# Reading a nanobody interface on a plant ADF-H domain

A tryptophan on a helix is the most distinctive residue of this binding site, which spans helical stretches and neighboring loops. The target is an ADF-H domain-containing protein from a flowering plant (Magnoliopsida), possibly just one domain of it, and the binder is a 113-residue nanobody. Every structure and outcome here is computed, and none is measured in a laboratory.

Target sequence: MAMAFKMATEGMRVKQECLSSFMEMKWKKASRYVVFKIDEKSREVMVDKVGRPGDGYEGLAASLPLDDCRYAVFDFDFVTVDNCQKSKIFFITWSPTASRIRSKMLYATSKQGLRRLLEGIHYEVQATDAAEMGFDVIKERAK

Starting nanobody: QVQLQESGGGLVQPGGSLRLSCAASGTIVSENVMGWYRQAPGKERELVASILTSGTLLYAESVEGRFTISRDNVKNTLYLQMNSLKPEDTAMYYCRDFMTMSWGQGTQVTVSS

Modelled complex:
Amino acid sequence: MAMAFKMATEGMRVKQECLSSFMEMKWKKASRYVVFKIDEKSREVMVDKVGRPGDGYEGLAASLPLDDCRYAVFDFDFVTVDNCQKSKIFFITWSPTASRIRSKMLYATSKQGLRRLLEGIHYEVQATDAAEMGFDVIKERAK
Amino acid sequence: QVQLQESGGGLVQPGGSLRLSCAASGTIVSENVMGWYRQAPGKERELVASILTSGTLLYAESVEGRFTISRDNVKNTLYLQMNSLKPEDTAMYYCRDFMTMSWGQGTQVTVSS
């Protein structure tokens, strides 16, 4: 019991699938993004959606509800000025204005439990609408 | 509390083989994301191999084809079979339960001609 709550000390337990899906994205390039959600009844952070390899930024943006919070990880690929392929992984906290205050508080207090399991995150972004996580914002942060 | 005990390291010639073991208590190897890291002198600890809850196996590019991660659910033990060992595989090897922040003591692998 004590060990199970150690990873959820910030209010929520994190399901193993969250870590597994992230590692498949990072190591196997199985997806360009993973979306996570909190199930309030079970008090768990779980996978909401895993993107397909051809389902990049636009697919991620379409996966985020306008009236509820989510977390997401996104693998942003780009080419440097010396023509090298690079990858930067973003952790996104999605907290839209129309989401419930209880949901916003729950996601804010539960973030650390998930975040500390995800090795190799380069940047963190908090967004309340699509513009705050738009491609230009992502690209500017990755520079 | 999670306890991990690594064993099976040693001195071996290039091309040789070793099998590392990680006896676990306080966690269930078959239900958790588990893996092996290594740390060579002067380098950062790096992931070598992992087994995910889906059964997917991940390997660092430098060891793929030579190392095999596996587990024994009855003994609650994680293994790393290391074949075709090279001098650059020399490192301290660590077992990890990815849901915890704790590490074992490690087991030394030394490959020298």

Numbering runs sequentially along each chain and follows no antibody scheme. All mutations are in the nanobody, and each variant is compared with the parent sequence, the best design up to that point.

## 1. Positions 33 and 98

What happens when Val33→Ala in CDR1 is combined with Phe98→Leu in CDR3? Predicted affinity falls sharply. In the parent sequence both residues rest against the target's Leu19, while Phe98 also meets Met23 and the backbone of Val33 hydrogen-bonds to Gln16. The variant has no reliable pose. Shrinking both side chains may leave Leu19 poorly covered, but neither mutation can be blamed alone.

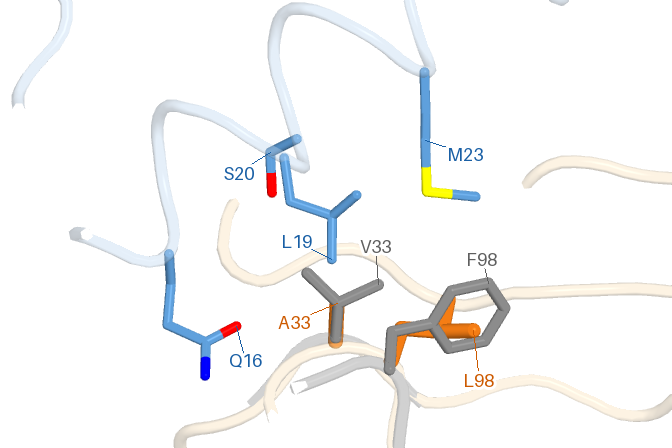
Val33→Ala and Phe98→Leu are laid onto the parent's pose, with old side chains gray, new ones orange, and target Gln16, Leu19, Ser20 and Met23 blue. Here and below, any dashes link polar atoms that lie close in one sampled model; the discussion ignores those that don't recur across predictions.

## 2. Position 32

How does Asn32→Asp in CDR1 fare? It is predicted to weaken binding. Asn32 lies against the target's Gln16 and hydrogen-bonds to it, whereas the variant cannot be placed with confidence. Aspartate has a similar shape but trades a hydrogen-bond donor for a negative charge, which may suit this spot less well.

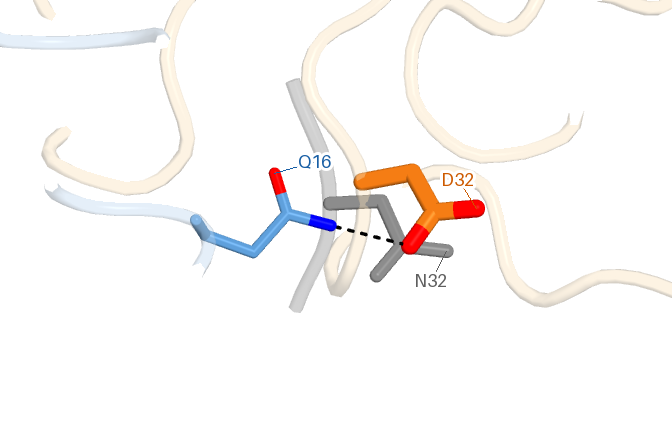
Asn32→Asp is shown beside target Gln16.

## 3. Position 33

What does Val33→Ile do? Predicted affinity rises, and the variant becomes the parent sequence. Isoleucine keeps valine's backbone hydrogen bond to the target's Gln16 and its contact with Leu19, and adds packing against Gln16 and Ser20. The extra carbon probably fills space along the helix.

Elsewhere in the nanobody, Glu31 gains a backbone hydrogen bond to Gln16 and Tyr37 settles against the target's Glu119, while Asn32 stops packing against Gln16.

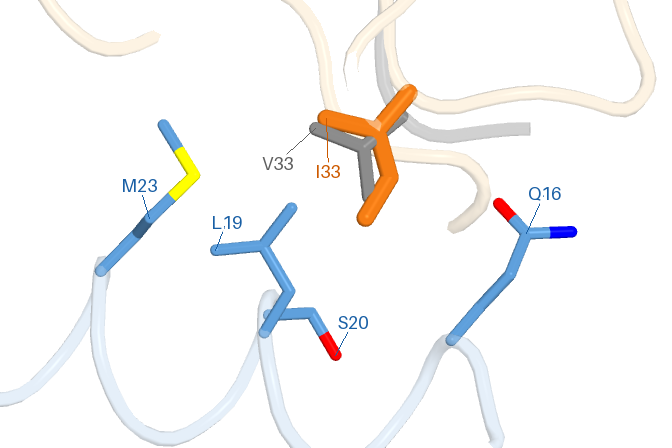
Val33→Ile is shown with target Gln16, Leu19, Ser20 and Met23.

## 4. Positions 56 and 57

How do Thr56→Ile and Leu57→Arg in CDR2 perform together? The variant scores far below the parent sequence. Position 56 only grazes the target's Glu24 and Lys28, before and after. Leu57's backbone hydrogen bond to Lys28 disappears, as does the contact between the nanobody's Met99 and the target's Leu19. A positive arginine near a lysine could be unfavorable, though the effects of the two mutations cannot be separated.

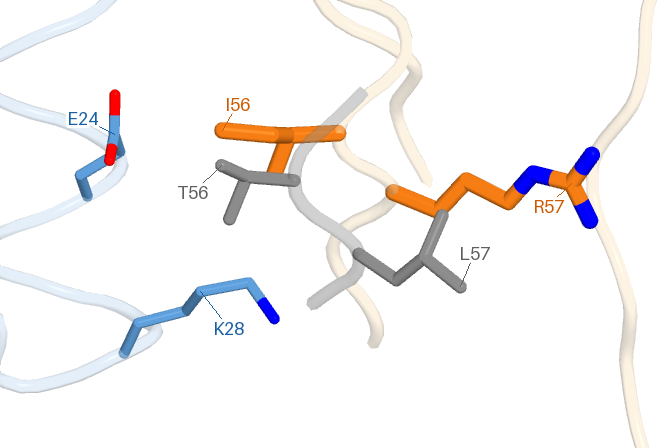
Thr56→Ile and Leu57→Arg are shown near target Glu24 and Lys28.

## 5. Position 96

What follows from Arg96→Glu in CDR3? Predicted binding is much weaker. Arg96 forms a salt bridge with Glu119 in a target loop, and the variant has no dependable pose. The likely cause is that an attraction is replaced by two negative charges facing each other.

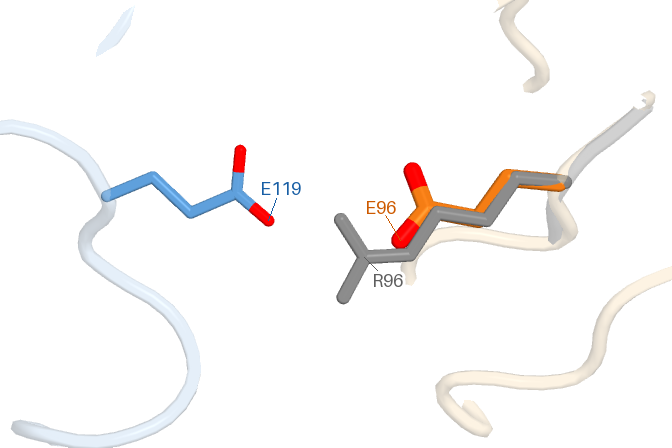
Arg96→Glu is laid onto the parent's pose beside target Glu119.

## 6. Positions 57 and 96

What about Leu57→Met with Arg96→Asp? This variant is expected to be a far weaker binder. The parent's backbone hydrogen bond to the target's Lys28 and salt bridge to Glu119 give way to an uncertain pose. Another acid at position 96 could be explanation enough, so little is learned about methionine at 57.

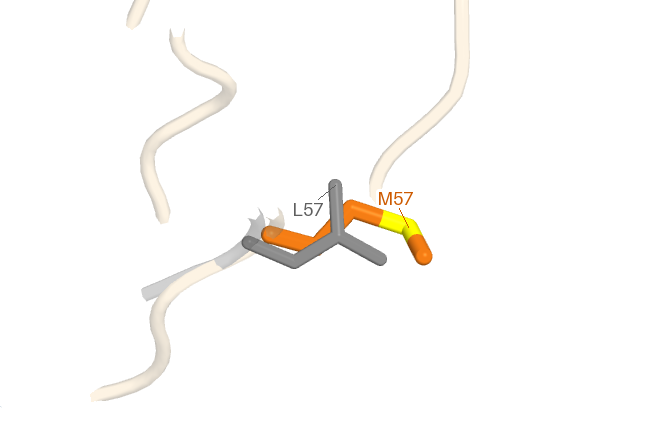
Leu57→Met is laid onto the parent's pose, with no target residue close enough to draw.

## 7. Position 58

What is the effect of Leu58→Asn in CDR2? Predicted affinity drops steeply. Leu58 nestles against the target's Met23, Trp27 and Lys28, but with asparagine no trustworthy pose emerges. Methionine, tryptophan and the carbon chain of lysine offer a greasy surface, which a polar amide probably matches poorly.

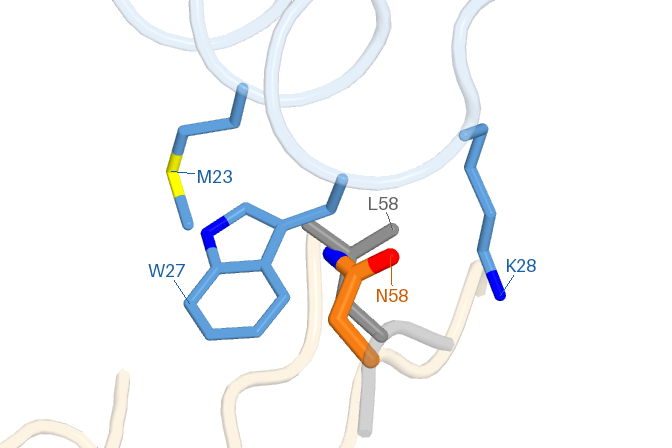
Leu58→Asn is shown with target Met23, Trp27 and Lys28.

## 8. Positions 54 and 96

Where does Ser54→Leu in CDR2, paired with Arg96→His, lead? The pair is predicted to weaken binding greatly. Ser54 only brushes the target's Glu24, Arg96 bridges to Glu119, and the variant's placement is unreliable. Histidine is shorter than arginine and mostly uncharged, so losing the salt bridge is a plausible cause, though Leu54 may contribute.

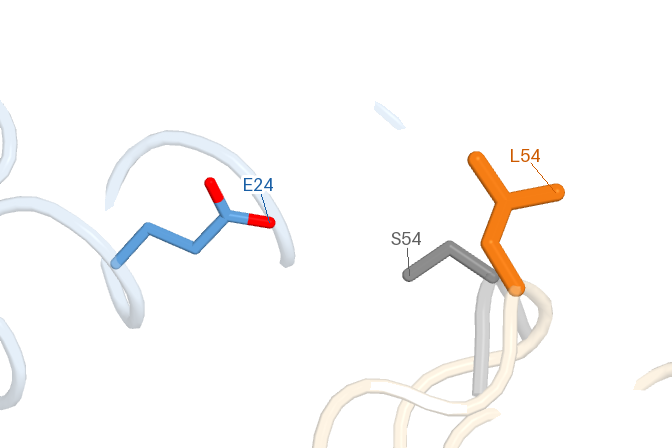
Ser54→Leu is laid onto the parent's pose near target Glu24.

## 9. Position 53

How does Thr53→Tyr in CDR2 compare? It scores below the parent sequence. Threonine makes only marginal contact with the target's Gln16, whereas tyrosine packs against it. That gain does not explain the result, although the bulky ring may be awkward to accommodate. More contact does not guarantee a better prediction.

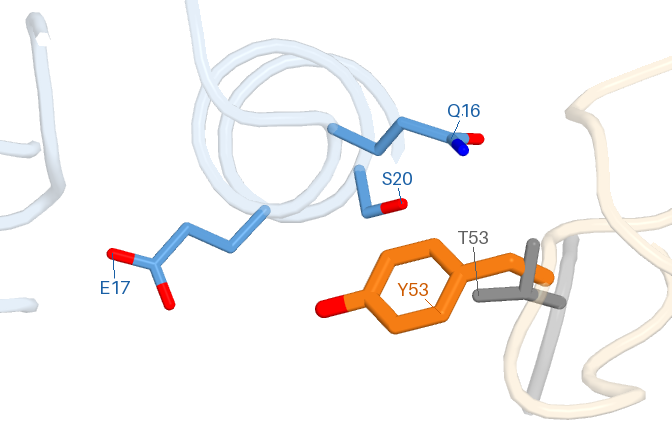
Thr53→Tyr is shown with target Gln16, Glu17 and Ser20.

## 10. Positions 33 and 57

What happens with Ile33→Val and Leu57→Thr? Predicted binding is far weaker. In the parent sequence Ile33 meets the target's Gln16, Leu19 and Ser20, and Leu57's backbone bonds to Lys28. The variant yields no convincing pose. Valine undoes the earlier gain, but the starting design does have a defined interface with Val33, which suggests that Thr57 adds a cost of its own.

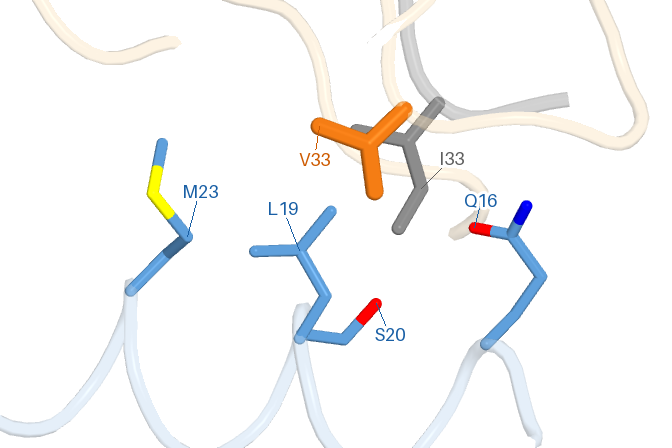
Ile33→Val is shown with target Gln16, Leu19, Ser20 and Met23.

## 11. Position 59

What does Tyr59→Lys in CDR2 change? Predicted affinity stays about level, and the parent sequence is retained. Both side chains merely skim the target's Trp27. With so little contact, this position apparently tolerates a swap from an aromatic ring to a charged chain.

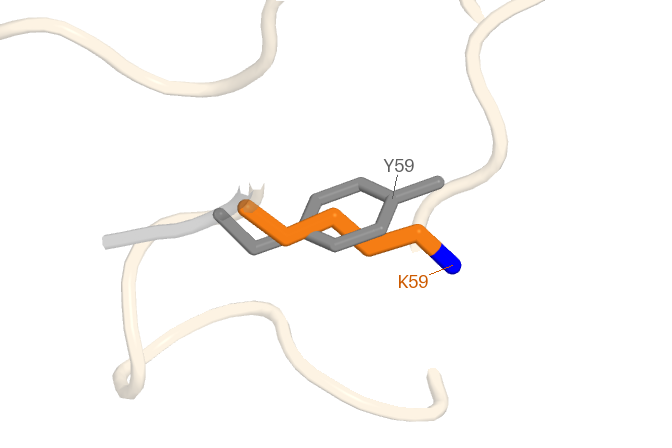
Tyr59→Lys is shown with no target residue close enough to draw.

## 12. Position 98

How does Phe98→Leu fare on its own? It is predicted to strengthen binding and is carried forward alongside Ile33. Phenylalanine contacts the target's Leu19 and Met23, while leucine keeps only Met23, so the contacts do not account for the gain. A smaller hydrophobic side chain may fit more comfortably while Ile33 covers Leu19. Variant 1 pairs this same mutation with Ala33, which suggests that its loss comes from the alanine or from the combination.

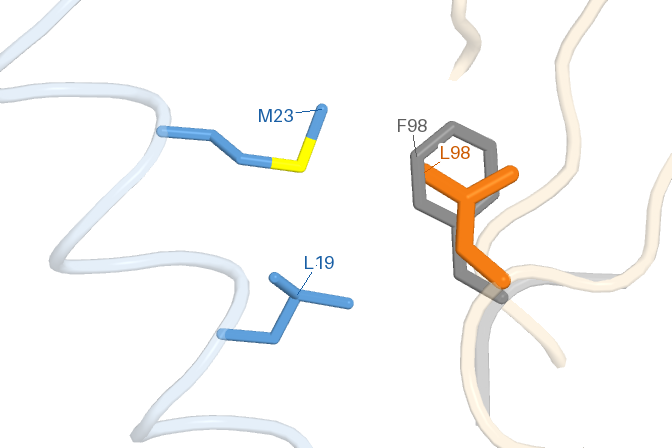
Phe98→Leu is shown with target Leu19 and Met23.

## 13. Positions 33 and 57

With Leu98 in place, what do Ile33→Val and Leu57→Thr do? The variant scores far below the new parent sequence. In that parent, Ile33 lies against the target's Leu19 and Ser20, and Leu57 only just reaches Lys28. The variant's pose is again uncertain, so Leu98 does not rescue this pair.

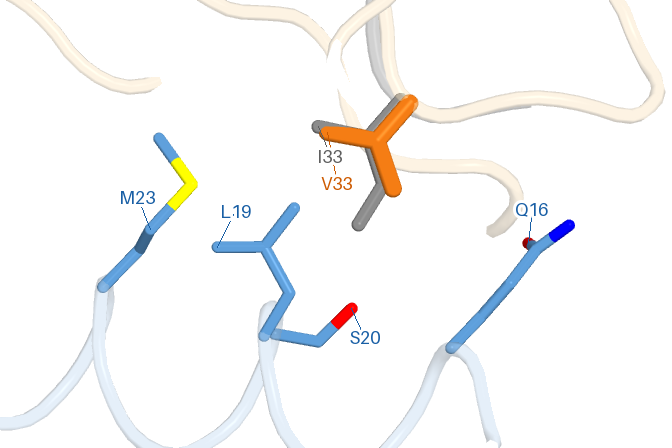
Ile33→Val is shown beside target Gln16, Leu19, Ser20 and Met23.

## 14. Position 58

What comes of Leu58→Gln? Predicted affinity falls a long way. Glutamine retains leucine's contacts with the target's Met23 and Trp27 but loses Lys28. Together with the asparagine result, this suggests that reaching the patch is not enough and that the side chain should be nonpolar.

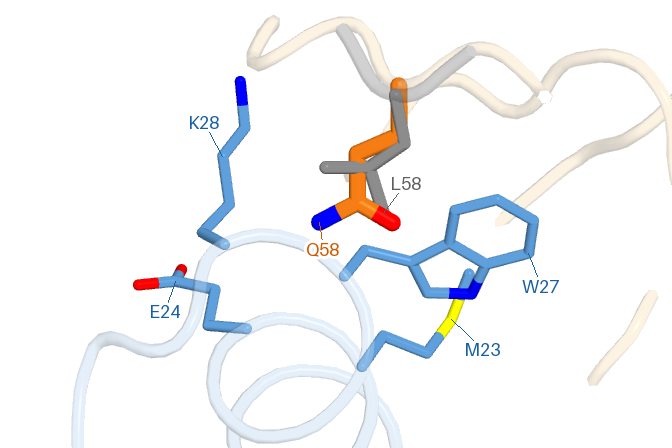
Leu58→Gln is shown with target Met23, Glu24, Trp27 and Lys28.

## 15. Position 52

How does Leu52→Thr in CDR2 perform? The variant is expected to be a much weaker binder. Leu52 lies across the target's Ser20, Met23 and Glu24, and no reliable pose is found with threonine. The shorter, more polar side chain probably covers this face of the helix less well.

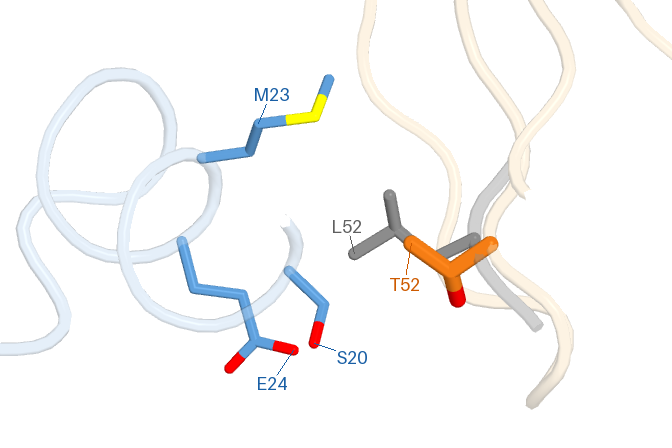
Leu52→Thr is laid onto the parent's pose with target Ser20, Met23 and Glu24.

## 16. Position 52

And what about Leu52→Arg? Predicted binding is much weaker here too. Leucine's packing against the target's Ser20, Met23 and Glu24 gives way to an unresolved pose, even though arginine could in principle pair with Glu24. Both replacements point to a need for a medium-sized hydrophobic side chain.

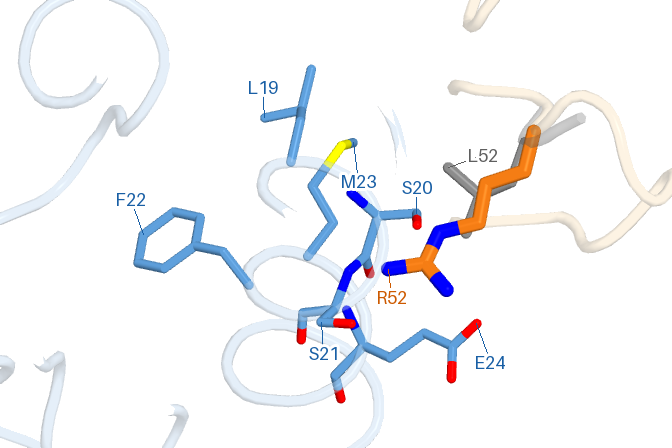
Leu52→Arg is laid onto the parent's pose beside target residues Leu19 through Glu24.

## 17. Positions 32 and 57

What is the result of Asn32→His with Leu57→Gln? The variant scores well below the parent sequence, by a large margin. Old and new side chains alike make only faint contact, with the target's Gln16 from position 32 and Lys28 from position 57. However, the nanobody's Leu52 loses its hold on Met23. The harm may therefore be indirect, and it cannot be assigned to either mutation.

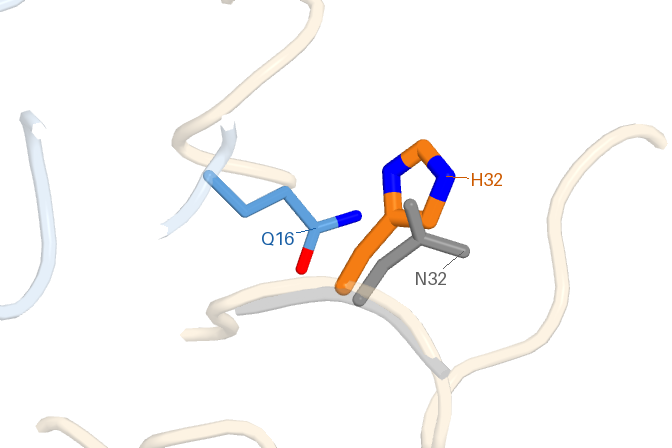
Asn32→His is shown beside target Gln16.

## 18. Positions 53 and 101

What do Thr53→Asn in CDR2 and Met101→Glu in CDR3 do together? Predicted affinity rises, and both mutations are kept. Position 53 stays at the fringe of the target's Gln16. Met101 scarcely reaches the target's Arg116, whereas glutamate packs against it and forms a salt bridge. This charge pair is a plausible source of the gain, but neither mutation is tested alone.

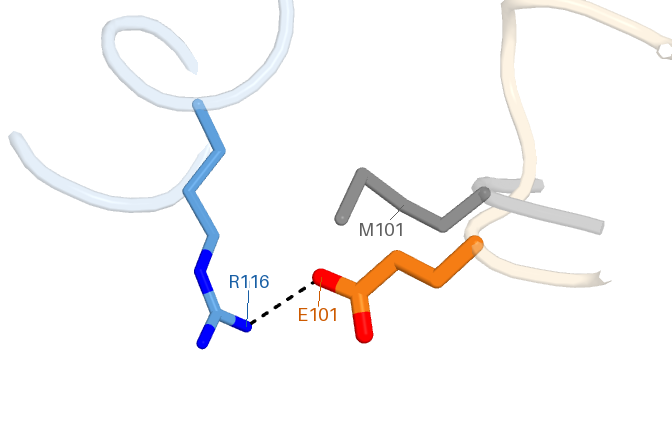
Met101→Glu is shown with target Arg116.

## What this target wants

The best design carries Val33→Ile, Thr53→Asn, Phe98→Leu and Met101→Glu. Its predicted binding is far stronger than that of the starting nanobody, and its interface is modelled with confidence.

Final nanobody: QVQLQESGGGLVQPGGSLRLSCAASGTIVSENIMGWYRQAPGKERELVASILNSGTLLYAESVEGRFTISRDNVKNTLYLQMNSLKPEDTAMYYCRDLMTESWGQGTQVTVSS

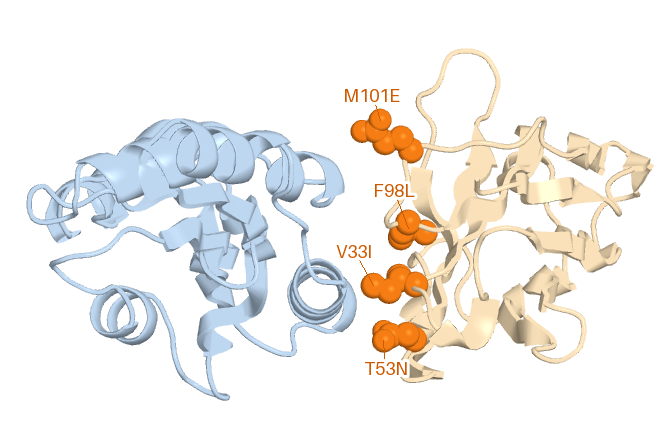
The final complex shows the target in pale blue and the nanobody in pale orange, with side chains that differ from the start as orange spheres.

The predictions favor well-fitted hydrophobic side chains along the target's helix. Ile33 covers Gln16, Leu19 and Ser20, while Leu52 and Leu98 meet Met23, and Leu58 spans Met23, Trp27 and Lys28. The nanobody's Leu47 and Ala60 also rest against Trp27, and its Met99 reaches Gln16, Leu19 and Leu117, though these three positions are untested.

Around this core, the predictions favor complementary polar partners. The target's Gln16 makes hydrogen bonds with Asn32 and the backbones of Glu31 and Ile33. Its Glu119 pairs with Arg96 and Tyr37, and its Arg116 with Glu101.

They argue against polar or charged replacements at 52 and 58, giving up arginine at 96, aspartate at 32 and tyrosine at 53. Leu57, whose backbone bonds to the target's Lys28, is also safest kept, since every variant that replaces it scores far lower, although always with a second mutation present.